# Mutating an antibody Fv against ribosomal protein bS6

The target is small ribosomal subunit protein bS6 from Eubacteriales.

Target sequence: MANQYQLITVLNPANGEEAVNSLIESIKSKIESGATIDALDNLGTKHLAYEINDQREGLYLKVVYTADSEFPKEIERVLNITDGVLRYLTVRVSE

Starting Fv, numbered sequentially along each chain: VH: EVQLVESGGVLVKPGGSLKLSCAASGFTFSDYAMSWVRQTPEKRLEWVATINPNGKSTYYTDDVKGRFTVSRDNARNNLFLQMSHLRSEDTGIYYCSRLDFFISFDFWGRGTTLTVSS VL: DIQMTQSPTSLSVSVGETVTITCRISENIIDLLAWYQQKEGKSPQLLVYAASVLADGVPSRFSGSGSGTQYSLKINSLQSEDFGNYYCQHYISNPLTFGGGTKVEIK

Predicted complex (target, then binder):
């Protein structure tokens, strides 16, 4: 059964533009391996409300995707072990 | 379950000093950023200060910079707000709140009332 | 600083009516917006975060919507326990700022 999900991530920008863009492409590719991406938005680097992992800034990436109900857990497992991912939140889109 | 209990609010003269405390329980305190938010007599809500989970970074609204210091004791699950050079505009209810990047202020304490008046 | 303009300032309504509260923001906050309810004599409680996600335990008659610079909180079929003050708040960056509040009171 396919559902739509919204994933918001905060990515570490400290290794520079090339490194963070490679990270974005890696995340996109991993989601595409089991889901259809409905939207992908690079929302830009922002000052964080508080410092995490010695970072005062983070790049916000929003991905809306459609996948089977087991797939969000797989993506979250991957994000947990992906260098440069500071935080993430997955929300199921209602309707 | 998550509980946040503020204390220390009293009547203080302008120019005075006061330290507020917040006791936290029901969650792993050192995993979370913590904030102070105040509510004016006019019922406006104003963010005052934030301290990150390990206590290394602090953030303040402009009105209080140089006068207020936020700190935490992760061993005892306490958050503090040291205030000095108090003004009548500092009058209000001071809430301790837990802060998350994606959720914002998800739990609030009961508040402690500070009155700054001659 | 990001300015938050909340409207209306107050509402006088009856139980069963549908209420919409609007928050206009001076910059795009990318859905990092929360709504709080504060009942008389109580501390604020989180209702909605990320613009549209209900906090745990919040009744489904509450809903959040909007994007970019304009967001709304809707209360379908208002109940007697829903009277009180409502606040929007952004959390994209410091300073974290709140809307001016909307008082929802019995007609």
């Amino acid at each position: 059964m396919a559902n739509q999900y919204q994933l918001i991530t905060v990515l570490n920008p400290a290794n520079g533009e090339e490194a963070v863009n490679s990270l974005i492409e890696s995340i996109k590719s991993k989601i595409e391996s089991g889901a259809t991406i409905d939207a992908l938005d690079n929302l830009g680097t922002k000052h964080l409300a508080y410092e995490i992992n010695d970072q005062r800034e983070g790049l916000y990436l929003k991905v809306v995707y459609t996948a089977d109900s087991e797939f969000p857990k797989e993506i979250e497992r991957v994000l947990n072990i992906t260098d440069g991912v500071l935080r993430y939140l997955t929300v199921r889109v209602s309707e | 379950e998550v509980q946040l209990v503020e204390s220390g609010g009293v009547l203080v003269k302008p120019g005075g000093s006061l330290k507020l405390s917040c006791a936290a329980s029901g969650f792993t305190f050192s995993d979370y950023a913590m904030s102070w938010v105040r509510q004016t007599p006019e019922k406006r809500l104003e963010w005052v200060a934030t301290i990150n989970p390990n206590g290394k970074s602090t953030y303040y609204t402009d009105d209080v910079k140089g006068r207020f210091t936020v700190s935490r004791d992760n061993a005892r699950n306490n958050l503090f707000l040291q205030m000095s050079h108090l003004r009548s505009e500092d009058t209000g209810i001071y809430y301790c709140s837990r802060l998350d990047f994606f959720i914002s202020f998800d739990f609030w304490g009961r508040g402690t009332t500070l009155t700054v008046s001659s | 600083d990001i300015q938050m303009t909340q409207s209306p300032t107050s509402l006088s309504v009856s139980v069963g009516e549908t209420v919409t509260i609007t928050c206009r923001i001076s910059e795009n906050i990318i859905d990092l917006l929360a709504w709080y309810q504060q009942k008389e004599g109580k501390s604020p409680q989180l209702l909605v975060y990320a613009a549209s996600v209900l906090a745990d335990g919040v009744p489904s008659r509450f809903s959040g919507s909007g994007s970019g610079t304009q967001y709304s909180l809707k209360i379908n079929s208002l109940q007697s326990e829903d009277f009180g003050n409502y606040y929007c708040q952004h959390y994209i960056s410091n300073p974290l700022t709140f809307g001016g509040g909307t008082k929802v009171e019995i007609k």

All structures and binding effects here are computed, not measured, and each outcome reflects how a structure prediction model judges the interface.

## Step 1: VL Ile30 to Gln

What does a polar side chain do at this CDR-L1 position? Gln is predicted to impair binding, so the starting Fv remains the parent sequence. Ile30 rests against target Leu43 and Tyr60, whereas Gln only grazes target Leu43 and Lys46. A salt bridge appears between VH Asp100 and target Arg87, but apparently cannot replace the hydrophobic packing.

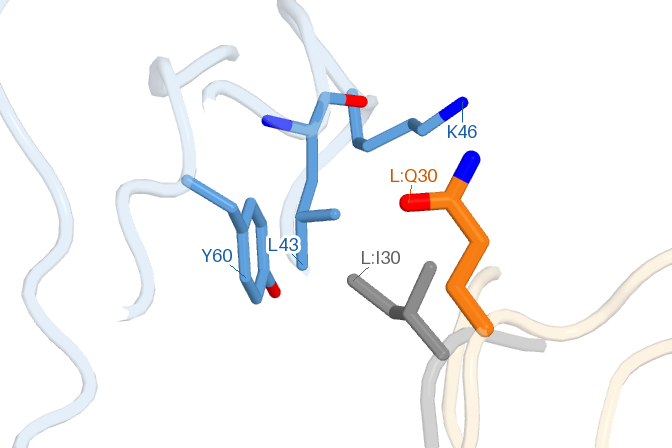
VL Ile30 (gray) to Gln (orange), with target Leu43, Lys46 and Tyr60 in blue. Throughout, dashed lines are the polar contacts of just the one model drawn; the text follows the consensus of the predictions, so the two can differ.

## Step 2: VH Leu99 to Ile, VH Phe101 to Asn, VL Asp31 to Pro

How do two CDR-H3 mutations fare alongside one in CDR-L1? The trio underperforms in silico and is dropped. Ile99 still touches target Tyr50. Asn101 hydrogen-bonds to the backbone of target Ala49 and Tyr50, but gives up Phe's contacts with target Leu48, Ile52 and Arg87. Pro31 trades a salt bridge to target Lys62 for packing against target Gln6 and Ile8. Losing the aromatic ring is a plausible cost, though no mutation is isolated.

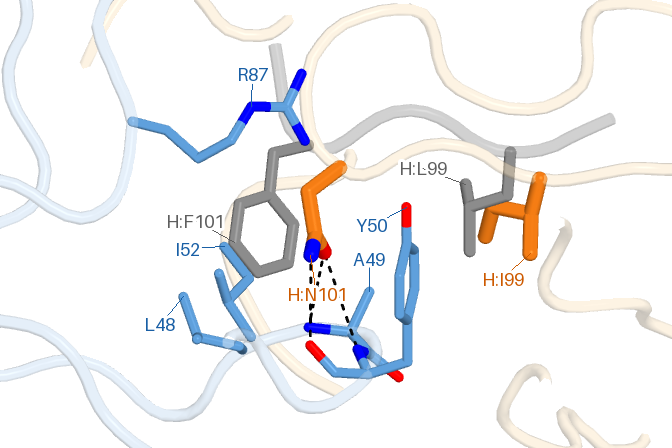
VH Phe101 to Asn and Leu99 to Ile, with target Leu48, Ala49, Tyr50, Ile52 and Arg87.

## Step 3: VL Leu32 to Gly

What follows from removing this CDR-L1 side chain? Gly is expected to reduce affinity, and Leu stays. Leu32 lies against target Tyr60, while Gly makes no lasting contact, which probably leaves that strand residue less covered.

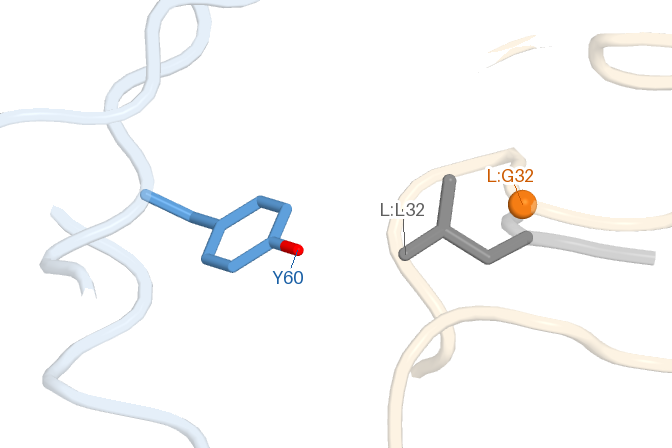
VL Leu32 to Gly, with target Tyr60.

## Step 4: VH Ile103 to Val

Does a shorter side chain matter here in CDR-H3? Predicted binding is essentially unchanged, and the parent sequence stands. Neither residue holds a contact with the target, which may explain why this conservative swap is tolerated.

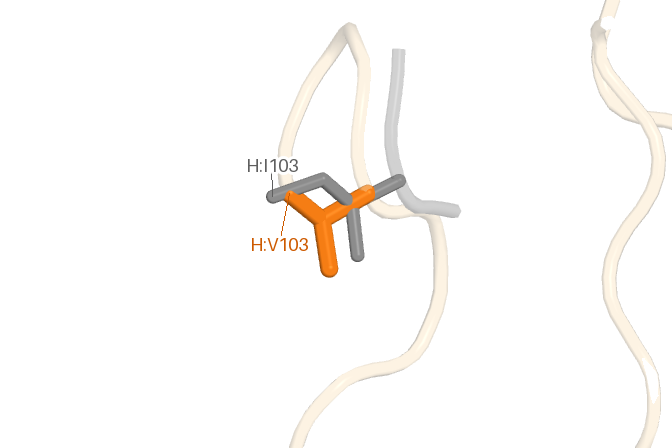
VH Ile103 to Val, with no target residue near enough to show.

## Step 5: VH Asp100 to Gly

What happens when CDR-H3 loses an acidic side chain? The mutation is predicted to improve binding and enters the parent sequence. Asp and Gly both merely brush target Tyr50, so local contacts do not explain the gain. Elsewhere, VH Tyr59 now meets target Arg56, and VL Asn28 hydrogen-bonds to target Asp41. Glycine's flexibility may let the Fv settle differently.

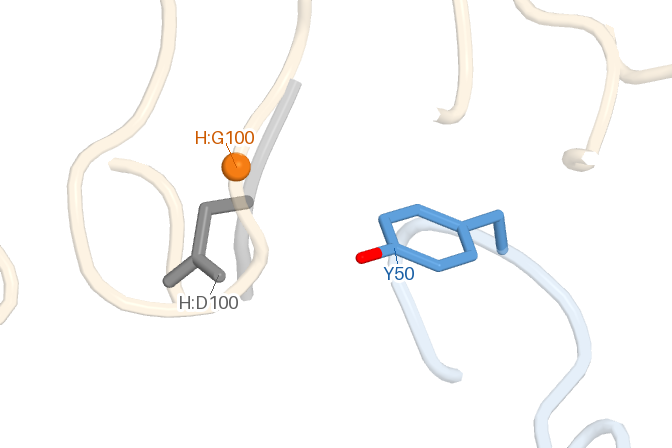
VH Asp100 to Gly, with target Tyr50.

## Step 6: VH Leu99 to Ser

How does a small polar residue fare next door? Ser is far inferior by the score and is discarded. Leu99 presses against target Tyr50; Ser has no stable contact, and VH Pro53 also loses touch with that tyrosine. This target loop residue seems to need nonpolar surroundings.

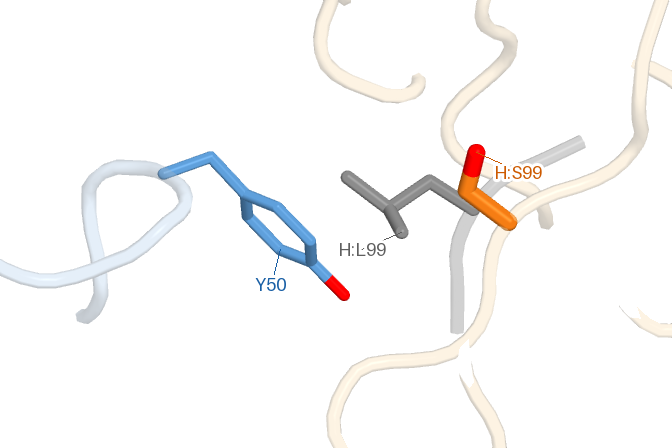
VH Leu99 to Ser, with target Tyr50.

## Step 7: VH Ala33 to Phe, VH Tyr59 to Trp, VH Phe101 to Trp

What comes of placing a larger aromatic residue in each VH CDR? The set is expected to reduce affinity sharply and is not kept. Phe33 reaches target Glu51 as well as Tyr50, but Trp59 loses Tyr's hydrogen bond to the target Glu51 backbone. Trp101 retains target Tyr50, Ile52 and Arg87 while losing Val10, Leu48 and Tyr60. Crowding around the target loop is plausible, although the blame cannot be divided.

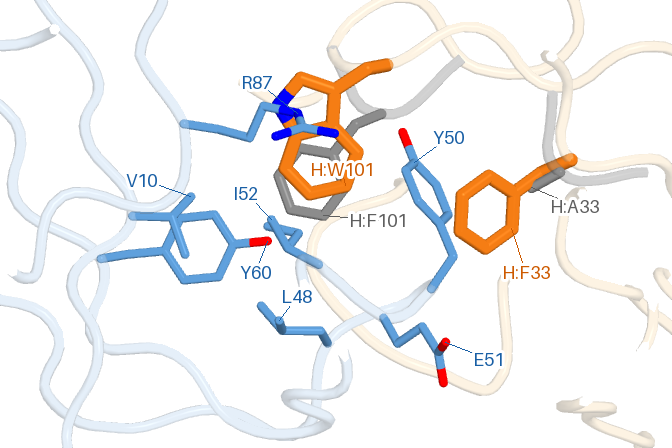
VH Phe101 to Trp and Ala33 to Phe, with target Val10, Leu48, Tyr50, Glu51, Ile52, Tyr60 and Arg87.

## Step 8: VL Asp31 to Asn

What if this CDR-L1 acid becomes an amide? Asn outperforms Asp in silico and is carried forward. Asp31 forms a salt bridge with target Lys62 and a hydrogen bond with target Gln6. Asn instead hydrogen-bonds to that lysine and leans on the glutamine. A neutral amide may cost less to withdraw from water while still offering a polar partner.

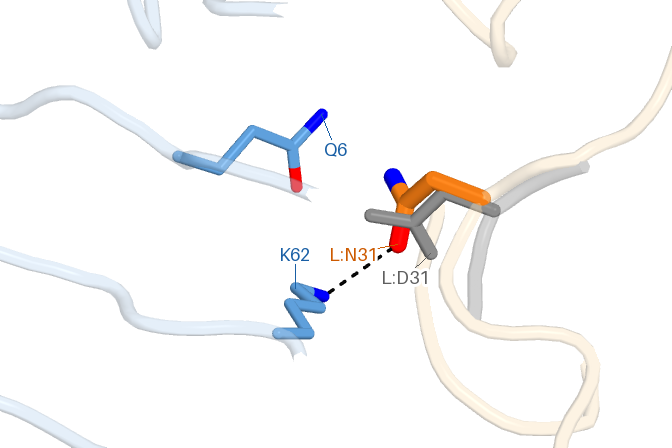
VL Asp31 to Asn, with target Gln6 and Lys62.

## Step 9: VH Phe101 to Tyr

What does a hydroxyl do on this CDR-H3 ring? It is predicted to impair binding, so Phe remains. Tyr gains a hydrogen bond to target Tyr60, but loses contact with target Leu48 and the bond from its own backbone to target Tyr50. Accommodating the hydroxyl may shift the ring within a largely hydrophobic site.

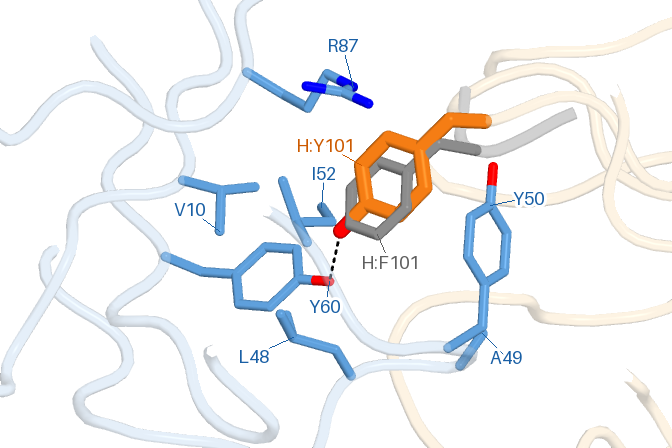
VH Phe101 to Tyr, with target Val10, Leu48, Tyr50, Ile52, Tyr60 and Arg87.

## Step 10: VH Leu99 to Ile, VH Phe101 to Gln, VL Ile92 to Glu

How do these CDR-H3 and CDR-L3 mutations work together? They underperform heavily in silico and are set aside. Ile99 preserves contact with target Tyr50, but Gln101 keeps only target Arg87 from Phe's broad set of partners. Glu92 adds a salt bridge to target Lys46, which Ile92 already touches, while VL Glu27 loses its own bridge to that lysine. The missing ring is again a likely but unproven cause.

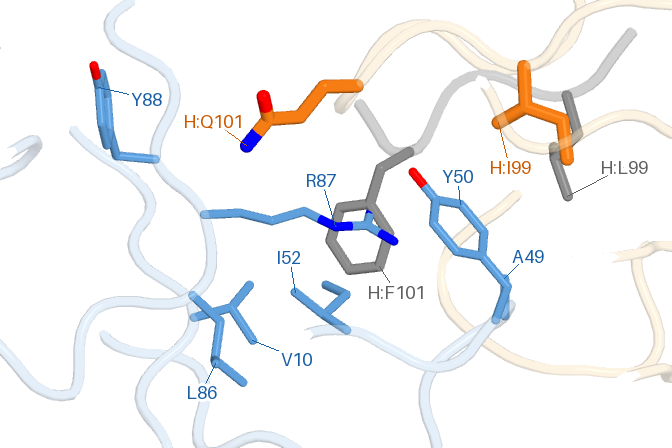
VH Phe101 to Gln and Leu99 to Ile, with target residues including Val10, Tyr50, Ile52 and Arg87.

## Step 11: VH Ala33 to Gly, VL Leu32 to Trp, VL Ala50 to Ile

What if CDR-H1 loses bulk while CDR-L1 and CDR-L2 gain it? The variant is much inferior by the score, leaving the parent sequence as it is. Trp32 touches target Ile8 and Tyr60, as Leu does, and Ile50 gains packing on target Ile8 and Leu89. However, Gly33 scarcely reaches target Tyr50, VH Phe101 loses its backbone hydrogen bond to that residue, and VL Glu27 loses its bridge to target Lys46. Either the trimming or the added bulk could be responsible.

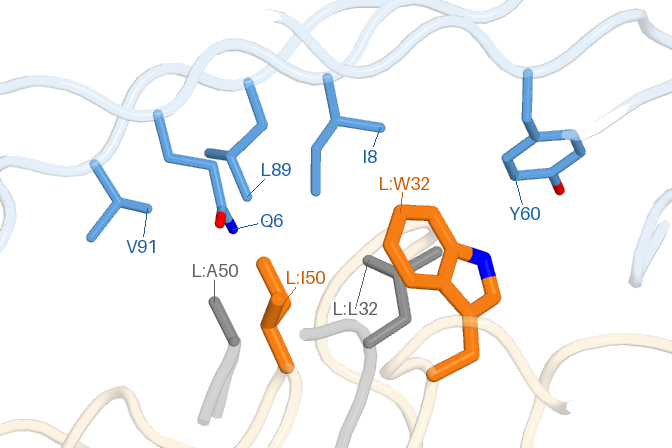
VL Ala50 to Ile and Leu32 to Trp, with target Gln6, Ile8, Tyr60, Leu89 and Val91.

## Step 12: VH Asn52 to Gly, VL Asn94 to Arg, VL Leu96 to Thr

What results from one mutation in CDR-H2 and two in CDR-L3? The combination is expected to enhance affinity and becomes the parent sequence. Asn94 engages only target Ala49, whereas Arg94 lies along target His47, Leu48 and Ala49, hydrogen-bonding to the backbone of the first two. Gly52 gives up Asn's packing on target Tyr50, and Thr96 loses Leu's faint touch on target Ala49. Arg's wider reach is an appealing explanation, but the gain belongs to the three together.

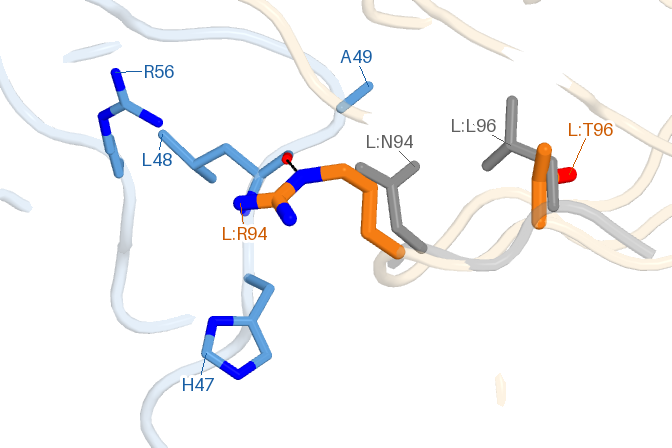
VL Asn94 to Arg and Leu96 to Thr, with target His47, Leu48, Ala49 and Arg56.

## Step 13: VH Gly52 to Trp

How does a large ring suit this CDR-H2 position? Trp is predicted to impair binding severely, and Gly stays. Where Gly hardly meets target Glu51, Trp contacts both it and Tyr50. Yet VH Ser57 loses its packing on target Glu51, and VH Tyr59 loses both its target Tyr50 contact and its bond to the Glu51 backbone. The indole appears to displace useful neighbors.

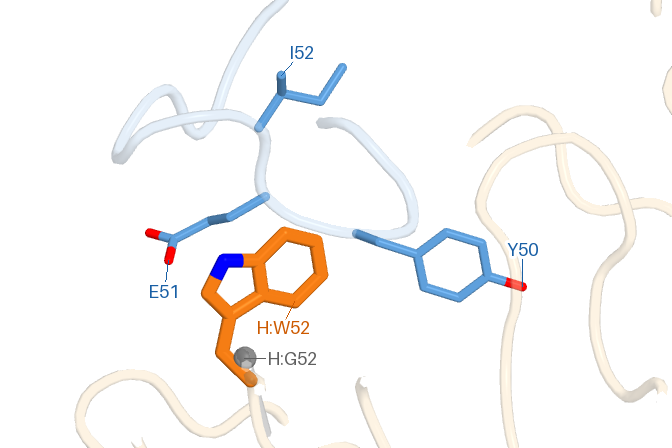
VH Gly52 to Trp, with target Tyr50, Glu51 and Ile52.

## Step 14: VH Gly52 to His

How does a smaller ring suit the same spot? His is about level with Gly in silico and is not adopted. It nestles against target Tyr50 and Glu51 and hydrogen-bonds to the latter's backbone, without costing its neighbors any contacts. It apparently fits, though the added contacts bring no predicted advantage.

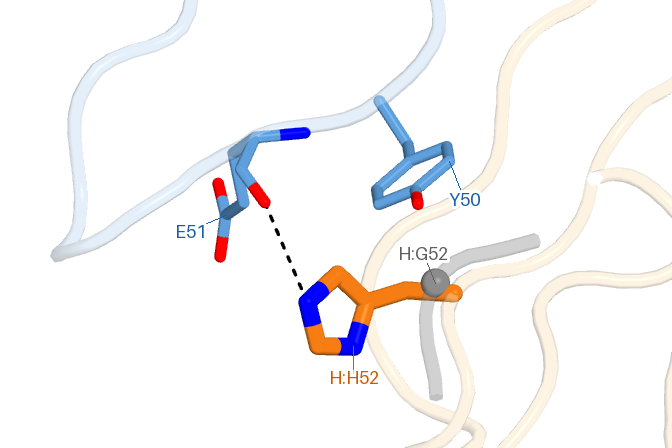
VH Gly52 to His, with target Tyr50 and Glu51.

## Step 15: VH Phe102 to His

What does a more polar ring do at this CDR-H3 position? His is expected to reduce affinity greatly, so Phe is retained. Phe102 spans target Ile8, Val10, Arg87, Tyr88 and Leu89, of which His keeps only Arg87 and Leu89. VH Phe101 also loses its packing on target Val10, Leu48 and Tyr50, suggesting that Phe102 both covers the strands and positions its neighbor.

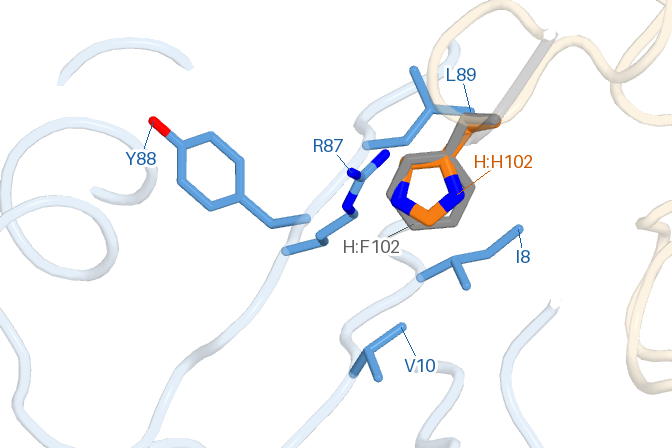
VH Phe102 to His, with target Ile8, Val10, Arg87, Tyr88 and Leu89.

## The resulting Fv

The best design, from step 12, carries VH Asn52 to Gly and Asp100 to Gly, plus VL Asp31 to Asn, Asn94 to Arg and Leu96 to Thr. It far outperforms the starting Fv in silico, and its interface is predicted with confidence.

Final sequence: VH: EVQLVESGGVLVKPGGSLKLSCAASGFTFSDYAMSWVRQTPEKRLEWVATIGPNGKSTYYTDDVKGRFTVSRDNARNNLFLQMSHLRSEDTGIYYCSRLGFFISFDFWGRGTTLTVSS VL: DIQMTQSPTSLSVSVGETVTITCRISENIINLLAWYQQKEGKSPQLLVYAASVLADGVPSRFSGSGSGTQYSLKINSLQSEDFGNYYCQHYISRPTTFGGGTKVEIK

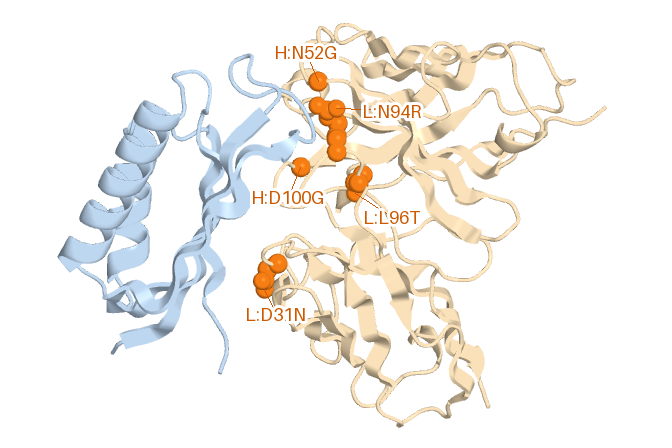
The final complex, with the target pale blue, the Fv pale orange and mutated side chains as orange spheres.

## What bS6 wants from a binder

The predictions favor a hydrophobic center, with VH Phe101 and Phe102 bridging the target's Tyr50 loop and adjacent strands. VH Leu99, Ala33 and Tyr59 surround target Tyr50, while aliphatic VL Ile30 and Leu32 cover target Ile8 and Tyr60.

Around that center, they favor Gly at VH position 100, a neutral amide at VL position 31 and, together with its companion mutations, VL Arg94 along the target backbone. They disfavor polar replacements for either Phe, smaller or polar residues at the Leu and Ile contacts above, and Trp at VH position 52. A new hydrogen bond or salt bridge seldom appears to repay lost hydrophobic packing.